A tryptophan on a loop marks this site, beside helices that combine hydrophobic and charged side chains. The target was a putative PIN family toxin from a bacterial toxin-antitoxin system, and the binder was an antibody Fv. Nothing was measured: all structures and outcomes here were computed.

Target sequence: MIRAIIDTNVLMSGIFWSGMPAKILDAWQEKKIKVVISPDILEEYTRVSKILSKKYSGVDIMPIIDLITIYSELFTPQPLPTSVSRDPDDDKFLALAIAANCKIIITGDRDLLDIQNYAGVTCIKPIDFIKLYLEKK

Starting design: VH: QVQLVQSGAEVKKPGASVKVSCKGSGYTFSDYAIHWVRQAPGQRLEWIGEINLSDLDIKYNQKFKGRVTLTVDISASTAYMELSSLRSEDTAVYYCARQLGLVGMDIWGQGTLVTVSS VL: DVVMTQSPLSLPVTPGEPASISCRSSQSIDGPFSVLRFNWYLQKPGQSPQLLIYGISFRFSGVPDRFSGSGSGTDFTLKISRVEAEDVGVYYCMQRTGTSTTFGQGTKVEIK

Predicted starting complex, target first:
Amino acid sequence: MIRAIIDTNVLMSGIFWSGMPAKILDAWQEKKIKVVISPDILEEYTRVSKILSKKYSGVDIMPIIDLITIYSELFTPQPLPTSVSRDPDDDKFLALAIAANCKIIITGDRDLLDIQNYAGVTCIKPIDFIKLYLEKK
Amino acid sequence: QVQLVQSGAEVKKPGASVKVSCKGSGYTFSDYAIHWVRQAPGQRLEWIGEINLSDLDIKYNQKFKGRVTLTVDISASTAYMELSSLRSEDTAVYYCARQLGLVGMDIWGQGTLVTVSS
Amino acid sequence: DVVMTQSPLSLPVTPGEPASISCRSSQSIDGPFSVLRFNWYLQKPGQSPQLLIYGISFRFSGVPDRFSGSGSGTDFTLKISRVEAEDVGVYYCMQRTGTSTTFGQGTKVEIK
């Protein structure tokens, strides 16, 4: 079981649409990955979900967020000693990776993808994660 | 308005093939998966398969393996279900339905009656 | 393959009274998002099916609050607290997995 942090856009894309992010959530359901979260990241999931739910009337997202909380490992990280990412909002994913000793962040965000091997943490696109970690020979 | 509109009713002889179309409008067709579900007269809903329109991954009910083919024309926003080697037991209303992410089949087509008789 | 078994298959009801429909899955529903892949559908006479409940217990948009779903593991229930004439039709439970989607046999609710 591979421990991974999922950025907000990947998670939301997997909940509402089909595509590579949805295959990440299939892997989570199949217990091939274990998702790691923090209170800050969960708050961002909630905020973005409310915006998307207004656009897609018919789905109450809060029960989905509650399920995410139940099935994830929760950590409360310390802030990074110095800012790392060009976007300060991205530093919370790195802080969590360090605090949880989680080596993988699944993201499509170029600011995170440009940060390679910070403290042994790999930022990786959903399609590349599937190819390298989930596909059988 | 978001909708799925299917092709019209078909009458076929045993051994023939049928191809039912399902055209989506009012939304970005390729963002979703399409299910195909049938219902024989007076019978339960029976799942045929699902095509994920973003990566063209297809899942089939094993009951139909070898007889059903799911395809799509993204530029026409149209999905197709082809069923070959038809038997009288294949007489049913065939539905397409959009999969709303992890939620469910939120939009259904009107259904296409396929009658197989000699 | 998952088998979904509904009971009863026919449910005559008096308007204003409660109704309850059971669904049993041959496999336990657990883990993230498996819960969200258990749904109830209603097919009213002469209509296409419509989504009623998703995620075992969450009402889809426009579904009246007299409908409620519950359950866990292999046993699931749909309840209608006070049946109305517009509630007639066939109710289906459904489970979607990574490889397949399976409907129950249906429960026909009709006014007696």
């Amino acid at each position: 079981m591979i421990r991974a942090i999922i950025d907000t856009n990947v998670l939301m894309s997997g909940i509402f649409w089909s595509g590579m992010p949805a295959k990440i959530l299939d892997a989570w359901q199949e217990k091939k990955i274990k998702v790691v979260i923090s209170p800050d990241i969960l708050e961002e999931y909630t905020r973005v979900s409310k915006i998307l739910s207004k656009k897609y009337s018919g789905v109450d997202i809060m029960p989905i967020i509650d399920l995410i909380t139940i099935y994830s490992e929760l950590f409360t990280p310390q802030p990074l000693p110095t800012s790392v990412s060009r976007d300060p909002d991205d530093d919370k994913f790195l802080a969590l990776a360090i605090a949880a000793n989680c080596k993988i962040i699944i993201t499509g965000d170029r600011d995170l993808l440009d940060i390679q091997n910070y403290a042994g943490v790999t930022c990786i696109k959903p399609i590349d994660f599937i190819k390298l970690y989930l596909e059988k020979k | 308005q978001v909708q799925l509109v299917q092709s019209g009713a078909e009458v076929k002889k045993p051994g023939a093939s049928v191809k039912v179309s399902c055209k989506g409008s009012g939304y970005t067709f390729s963002d979703y998966a399409i299910h195909w579900v049938r219902q024989a007269p007076g019978q339960r809903l029976e799942w045929i398969g699902e095509i994920n329109l973003s990566d063209l991954d297809i899942k089939y009910n094993q009951k139909f393996k070898g007889r059903v083919t799911l395809t799509v024309d993204i530029s026409a926003s149209t999905a197709y279900m082809e069923l070959s080697s038809l038997r009288s037991e294949d007489t049913a209303v065939y539905y397409c339905a959009r999969q709303l992410g992890l939620v469910g089949m939120d939009i259904w087509g009107q259904g296409t009656l396929v009658t197989v008789s000699s | 393959d998952v088998v979904m078994t509904q009971s009863p298959l026919s449910l005559p009801v008096t308007p204003g009274e409660p109704a309850s429909i059971s669904c049993r899955s041959s496999q336990s529903i657990d883990g993230p998002f498996s819960v969200l892949r258990f749904n109830w559908y209603l097919q009213k006479p002469g209509q296409s099916p419509q989504l009623l409940i998703y995620g075992i217990s969450f009402r889809f948009s426009g579904v009246p609050d007299r409908f409620s779903g519950s359950g866990s593991g292999t046993d699931f229930t749909l309840k209608i607290s006070r049946v109305e004439a517009e509630d007639v039709g066939v109710y289906y439970c459904m489970q979607r997995t990574g490889t397949s989607t399976t409907f129950g046999q249906g429960t026909k609710v009709e006014i007696k």

Numbering runs sequentially along each chain. Antibody residues are labelled heavy or light, and unlabelled residues belong to the target.

At the start, heavy D31 and heavy Y32 lay against that tryptophan, W17, while CDR-H3 formed backbone hydrogen bonds with I15 and F16. CDR-L1 covered the helices around W28 and L67, and CDR-L2 reached G58 and P63.

## Mutant 1: light 37 and 98

Light R37S with light G98L scored above the starting design. Serine gave up the arginine's salt bridge to D26 and its hydrogen bond and packing with Q29. In CDR-L3, however, leucine rested against D26 and E30, where glycine had made no lasting contact. Even acidic side chains offer carbon atoms to pack against, and this gain may have outweighed the loss. The mutant became the working design.

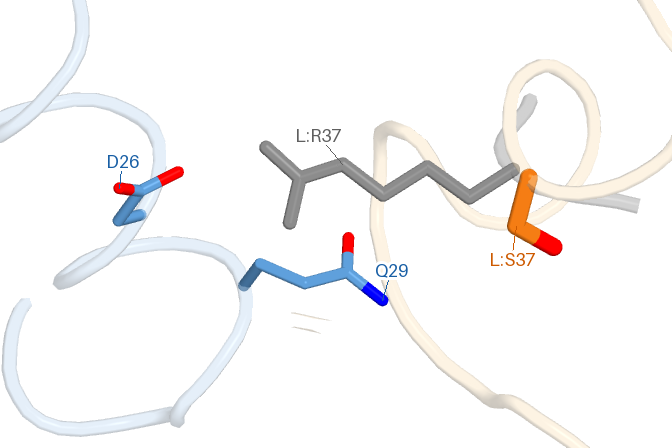
Light R37S near D26 and Q29, with the old side chain gray, the new one orange and target residues blue. These views use one predicted model apiece and draw its polar contacts as dashes; the text follows the consensus of the predictions, so the two can differ.

## Mutant 2: heavy 101, light 32

Heavy G101V plus light P32Q ranked far lower than the working design. The glycine had hydrogen-bonded to F16, backbone to backbone, and the proline had packed against W28, Q29 and Y71. The mutant could not be placed reliably on the target, so its contacts offered no explanation.

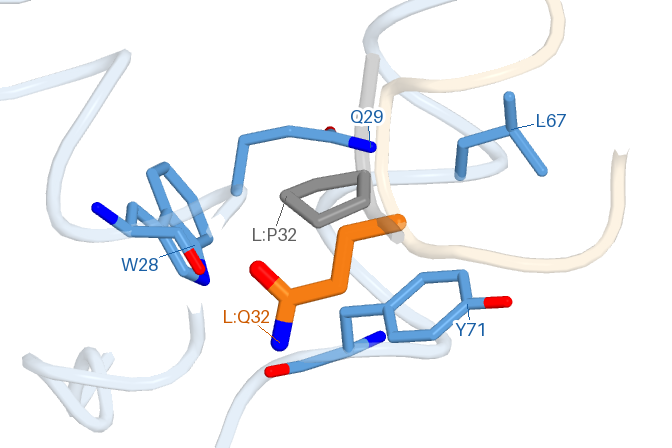
Light P32Q laid onto the earlier design's pose, beside W28, Q29, L67 and Y71.

## Mutant 3: heavy 100, light 32

With heavy L100V and light P32D, the modelled interface deteriorated. Valine touched F16 where leucine had touched V59. Aspartate kept Y71 and formed a salt bridge with K31, but lost the proline's contacts with W28 and Q29. Light R96 also gained a salt bridge, to D26, yet the new charge pairs apparently did not compensate for the altered packing.

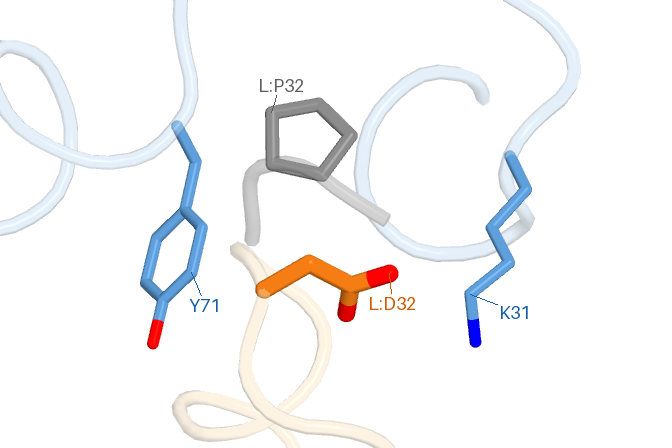
Light P32D near K31 and Y71, with the old binder laid onto the new pose.

## Mutant 4: light 54 and 98

Light Y54I combined with light L98G underperformed in silico. The framework tyrosine had hydrogen-bonded to the D60 backbone, whereas isoleucine, lacking a hydroxyl, leaned on V59. The return to glycine removed the packing against D26 and left only a trace of contact with E30. Either loss could have contributed.

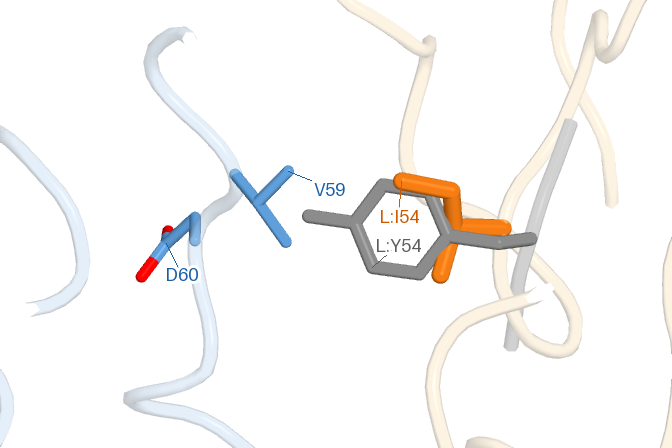
Light Y54I beside V59 and D60.

## Mutant 5: heavy 100, light 32

Heavy L100F and light P32G left the ranking about level. Phenylalanine kept V59 and added F16, while glycine lost the proline's packing and only grazed L67 and Y71. The salt bridge from light D30 to K31 also disappeared. Gains on one chain may have offset losses on the other, and neither mutation was kept.

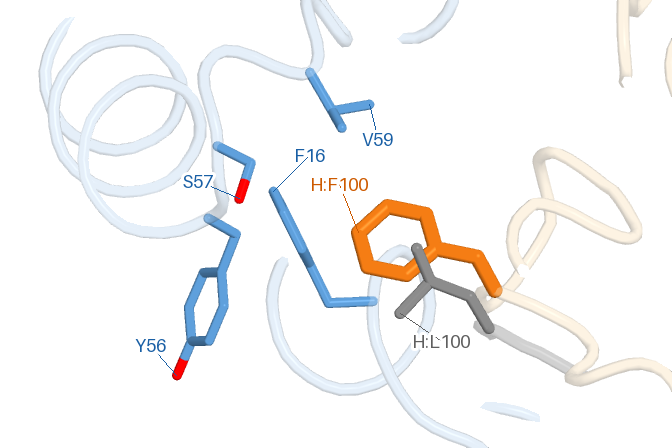
Heavy L100F among F16, Y56, S57 and V59.

## Mutant 6: heavy 101, light 33

Heavy G101M with light F33M was predicted to impair binding severely. Light M33 preserved the phenylalanine's contacts with L25, W28 and Q29. Heavy M101 packed against I15 and F16 but lost the glycine's backbone bond, while heavy Y32 let go of W17 and heavy N52 of S18. This suggested that a side chain here disturbed the fit along the target's loop.

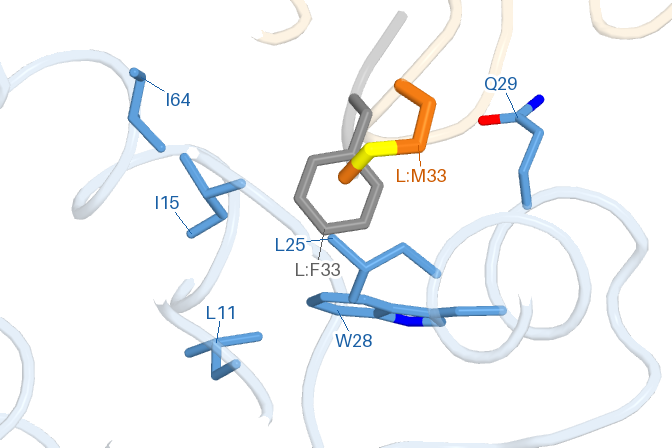
Light F33M with nearby residues including L25, W28 and Q29.

## Mutant 7: heavy 52, light 54

The pairing of heavy N52L and light Y54T scored below the working design. Leucine could not reproduce the asparagine's hydrogen bond to the S18 backbone, and neighbouring heavy S54 lost its own bond there. Threonine touched V59 but missed the tyrosine's bond to D60. Both mutations removed partners for the target's backbone, a plausible cost.

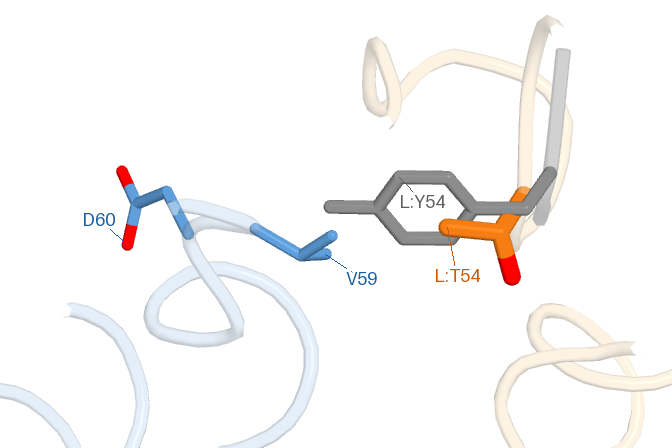
Light Y54T next to V59 and D60.

## Mutant 8: light 34 and 54

Light S34T together with light Y54H ranked lower. Threonine formed hydrogen bonds with Q29, which serine had only brushed, but light D30 lost its salt bridge to K31. Histidine, although aromatic and polar, scarcely reached D60, perhaps because it is shorter than tyrosine.

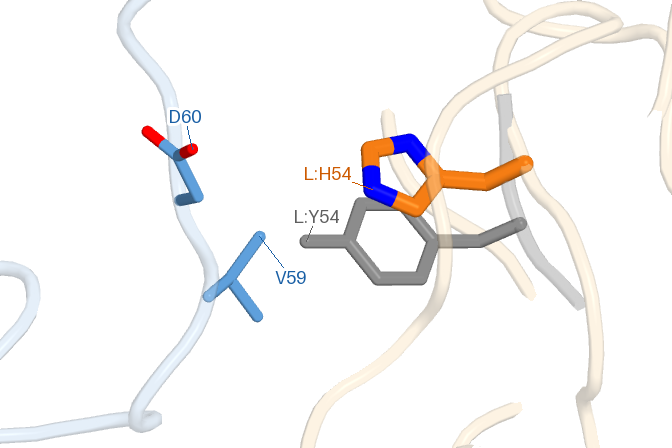
Light Y54H alongside V59 and D60.

## Mutant 9: heavy 32, light 58

Heavy Y32N plus light F58V made little predicted difference. Asparagine exchanged the tyrosine's packing and hydrogen bond with W17 for a bond to the F16 backbone. Valine sat against P63 as phenylalanine had, suggesting that a smaller hydrophobic group could serve there. The working design stayed unchanged.

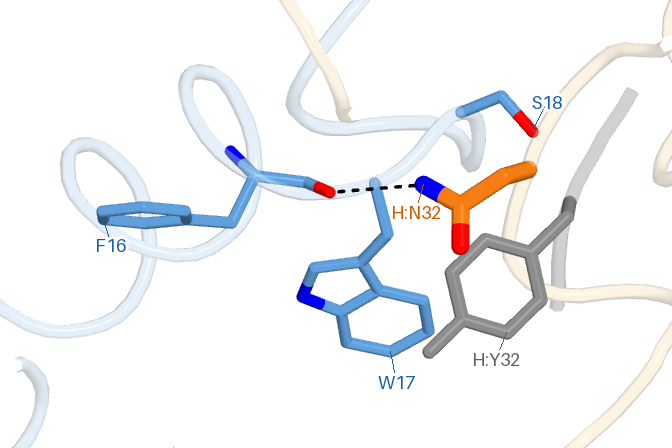
Heavy Y32N by F16, W17 and S18.

## Mutant 10: heavy 100, light 30

Introducing heavy L100Q and light D30L was predicted to impair binding. Glutamine traded hydrophobic contact with V59 for a hydrogen bond to the F16 backbone. Light L30 found no stable partner, whereas aspartate had bonded to Q29 and paired with K31. Each new side chain seemed less suited to its surroundings.

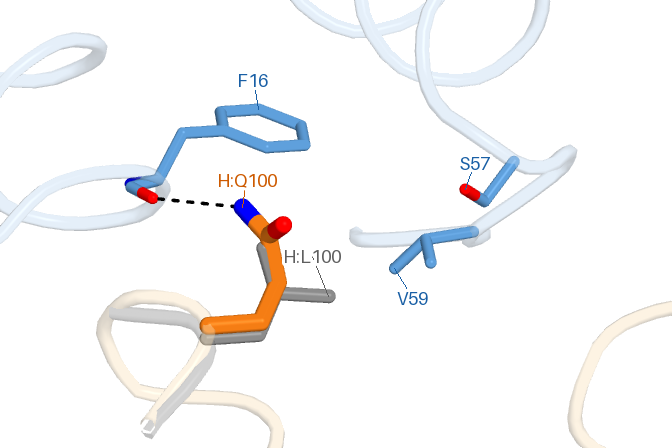
Heavy L100Q near F16, S57 and V59.

## Mutant 11: light 33 and 37

Light F33L with light S37R outperformed the working design in silico. Leucine kept the phenylalanine's contact with W28 and exchanged L25 and Q29 for L67. The restored arginine recovered its salt bridge to D26 and its hydrogen bond and packing with Q29, now with light L98 also present. Its reach and positive charge probably helped, though its effect was not isolated. Both mutations were carried forward.

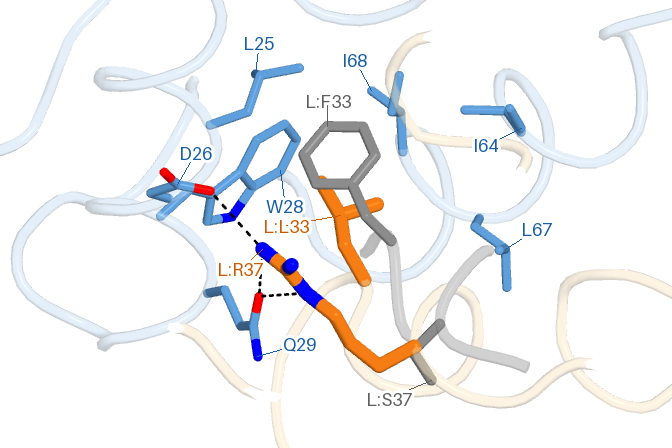
Light F33L and light S37R with residues including L25, D26, W28, Q29 and L67.

## Mutant 12: heavy 33, light 36

After heavy A33L and light L36I, the modelled interface deteriorated. The direct contacts did not explain why: heavy L33 kept the backbone bond to S18, and light I36 still met I64 and L67. Elsewhere, light P32 lost its packing with K31 and light R37 with Q29, possibly reflecting a small shift in fit.

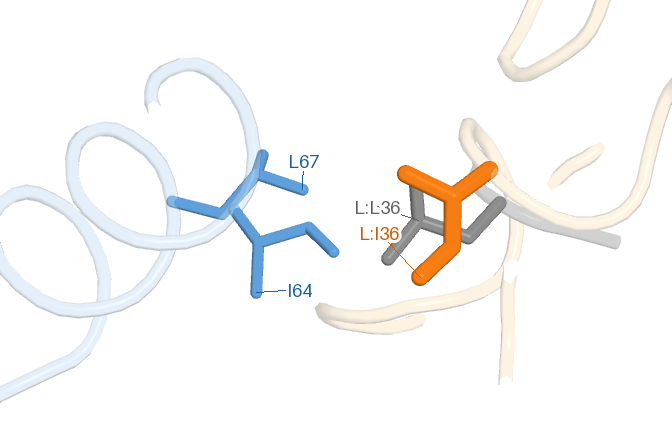
Light L36I beside I64 and L67.

## Mutant 13: heavy 103, light 60

Heavy V103I and light F60M were together predicted to improve binding. Valine had only skimmed I64, while isoleucine, one carbon larger, packed against V59. Methionine retained the phenylalanine's contact with V59. A closer hydrophobic fit around that residue was a likely reason, and both mutations entered the working design.

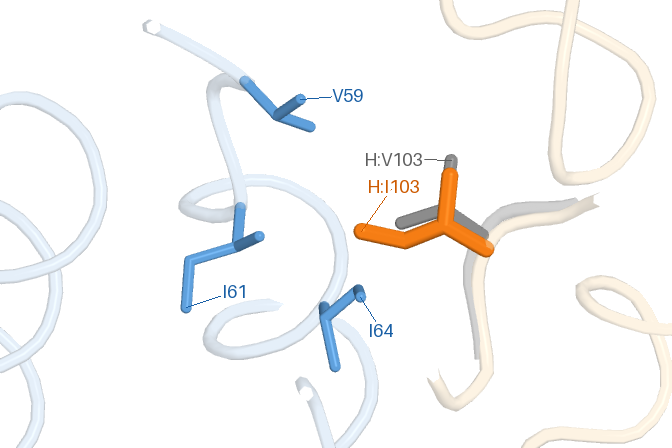
Heavy V103I among V59, I61 and I64.

## Mutant 14: heavy 99, light 31

Heavy Q99S with light G31I scored far below the working design. Serine lost the glutamine's faint contact with S18, and isoleucine brushed Q29 where glycine had brushed K31 and Y71. Such marginal contacts hardly explained the drop. Adjacent light P32 came away from W28, however, so replacing glycine may have reshaped CDR-L1.

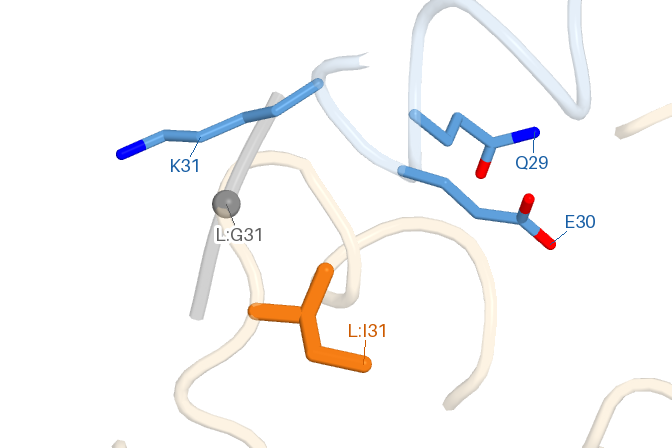
Light G31I near Q29, E30 and K31.

## Mutant 15: light 54 and 58

Light Y54L plus light F58D underperformed by a wide margin in silico. Leucine kept V59 but lost I64 and the hydrogen bond to D60. Aspartate gave up the phenylalanine's contact with P63 and put a negative charge close to D60, probably adding repulsion to the missing bond.

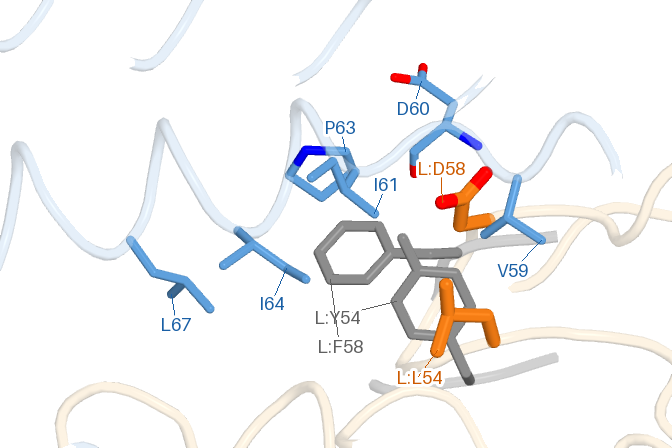
Light Y54L and light F58D with residues including V59, D60, P63 and I64.

## What the predictions favored

Mutant 13 was the best design overall and ranked far higher than the start. It differed by heavy V103I, light F33L, light F60M and light G98L.

Final design: VH: QVQLVQSGAEVKKPGASVKVSCKGSGYTFSDYAIHWVRQAPGQRLEWIGEINLSDLDIKYNQKFKGRVTLTVDISASTAYMELSSLRSEDTAVYYCARQLGLIGMDIWGQGTLVTVSS VL: DVVMTQSPLSLPVTPGEPASISCRSSQSIDGPLSVLRFNWYLQKPGQSPQLLIYGISFRMSGVPDRFSGSGSGTDFTLKISRVEAEDVGVYYCMQRTLTSTTFGQGTKVEIK

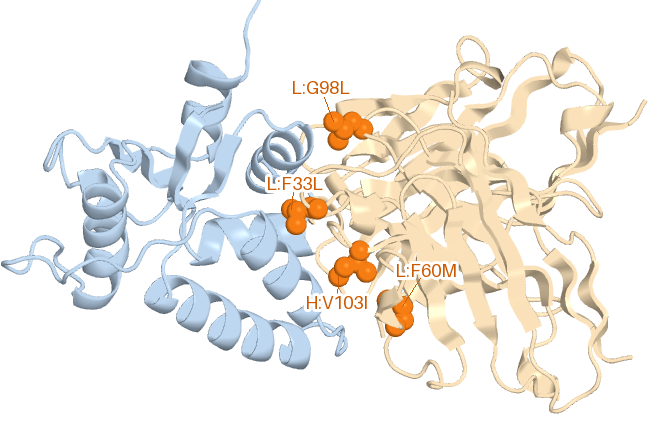
The final complex, with the target pale blue, the binder pale orange and side chains that differ from the start as orange spheres.

Because mutations came in pairs, preferences at single positions remained inferences. Around W17, the predictions favored hydrogen bonds to the target's backbone, supplied by polar heavy N52 and heavy S54 and by the main chain of heavy G101 and heavy L102. Around V59 and P63, they favored hydrophobic side chains at heavy 103, light 58 and light 60, together with light Y54, whose bond to D60 no replacement reproduced.

On the helices, the favored arrangement put light P32 and light L33 against W28, with aliphatic light V35 and light L36 against L67. The polar patch of D26, Q29 and E30 was met by a long hydrogen-bond donor, light R37, and a packing side chain, light L98.

The predictions argued against replacing the glycines at heavy 101 and light 31, removing the tyrosine at light 54, or placing an acidic side chain near D60.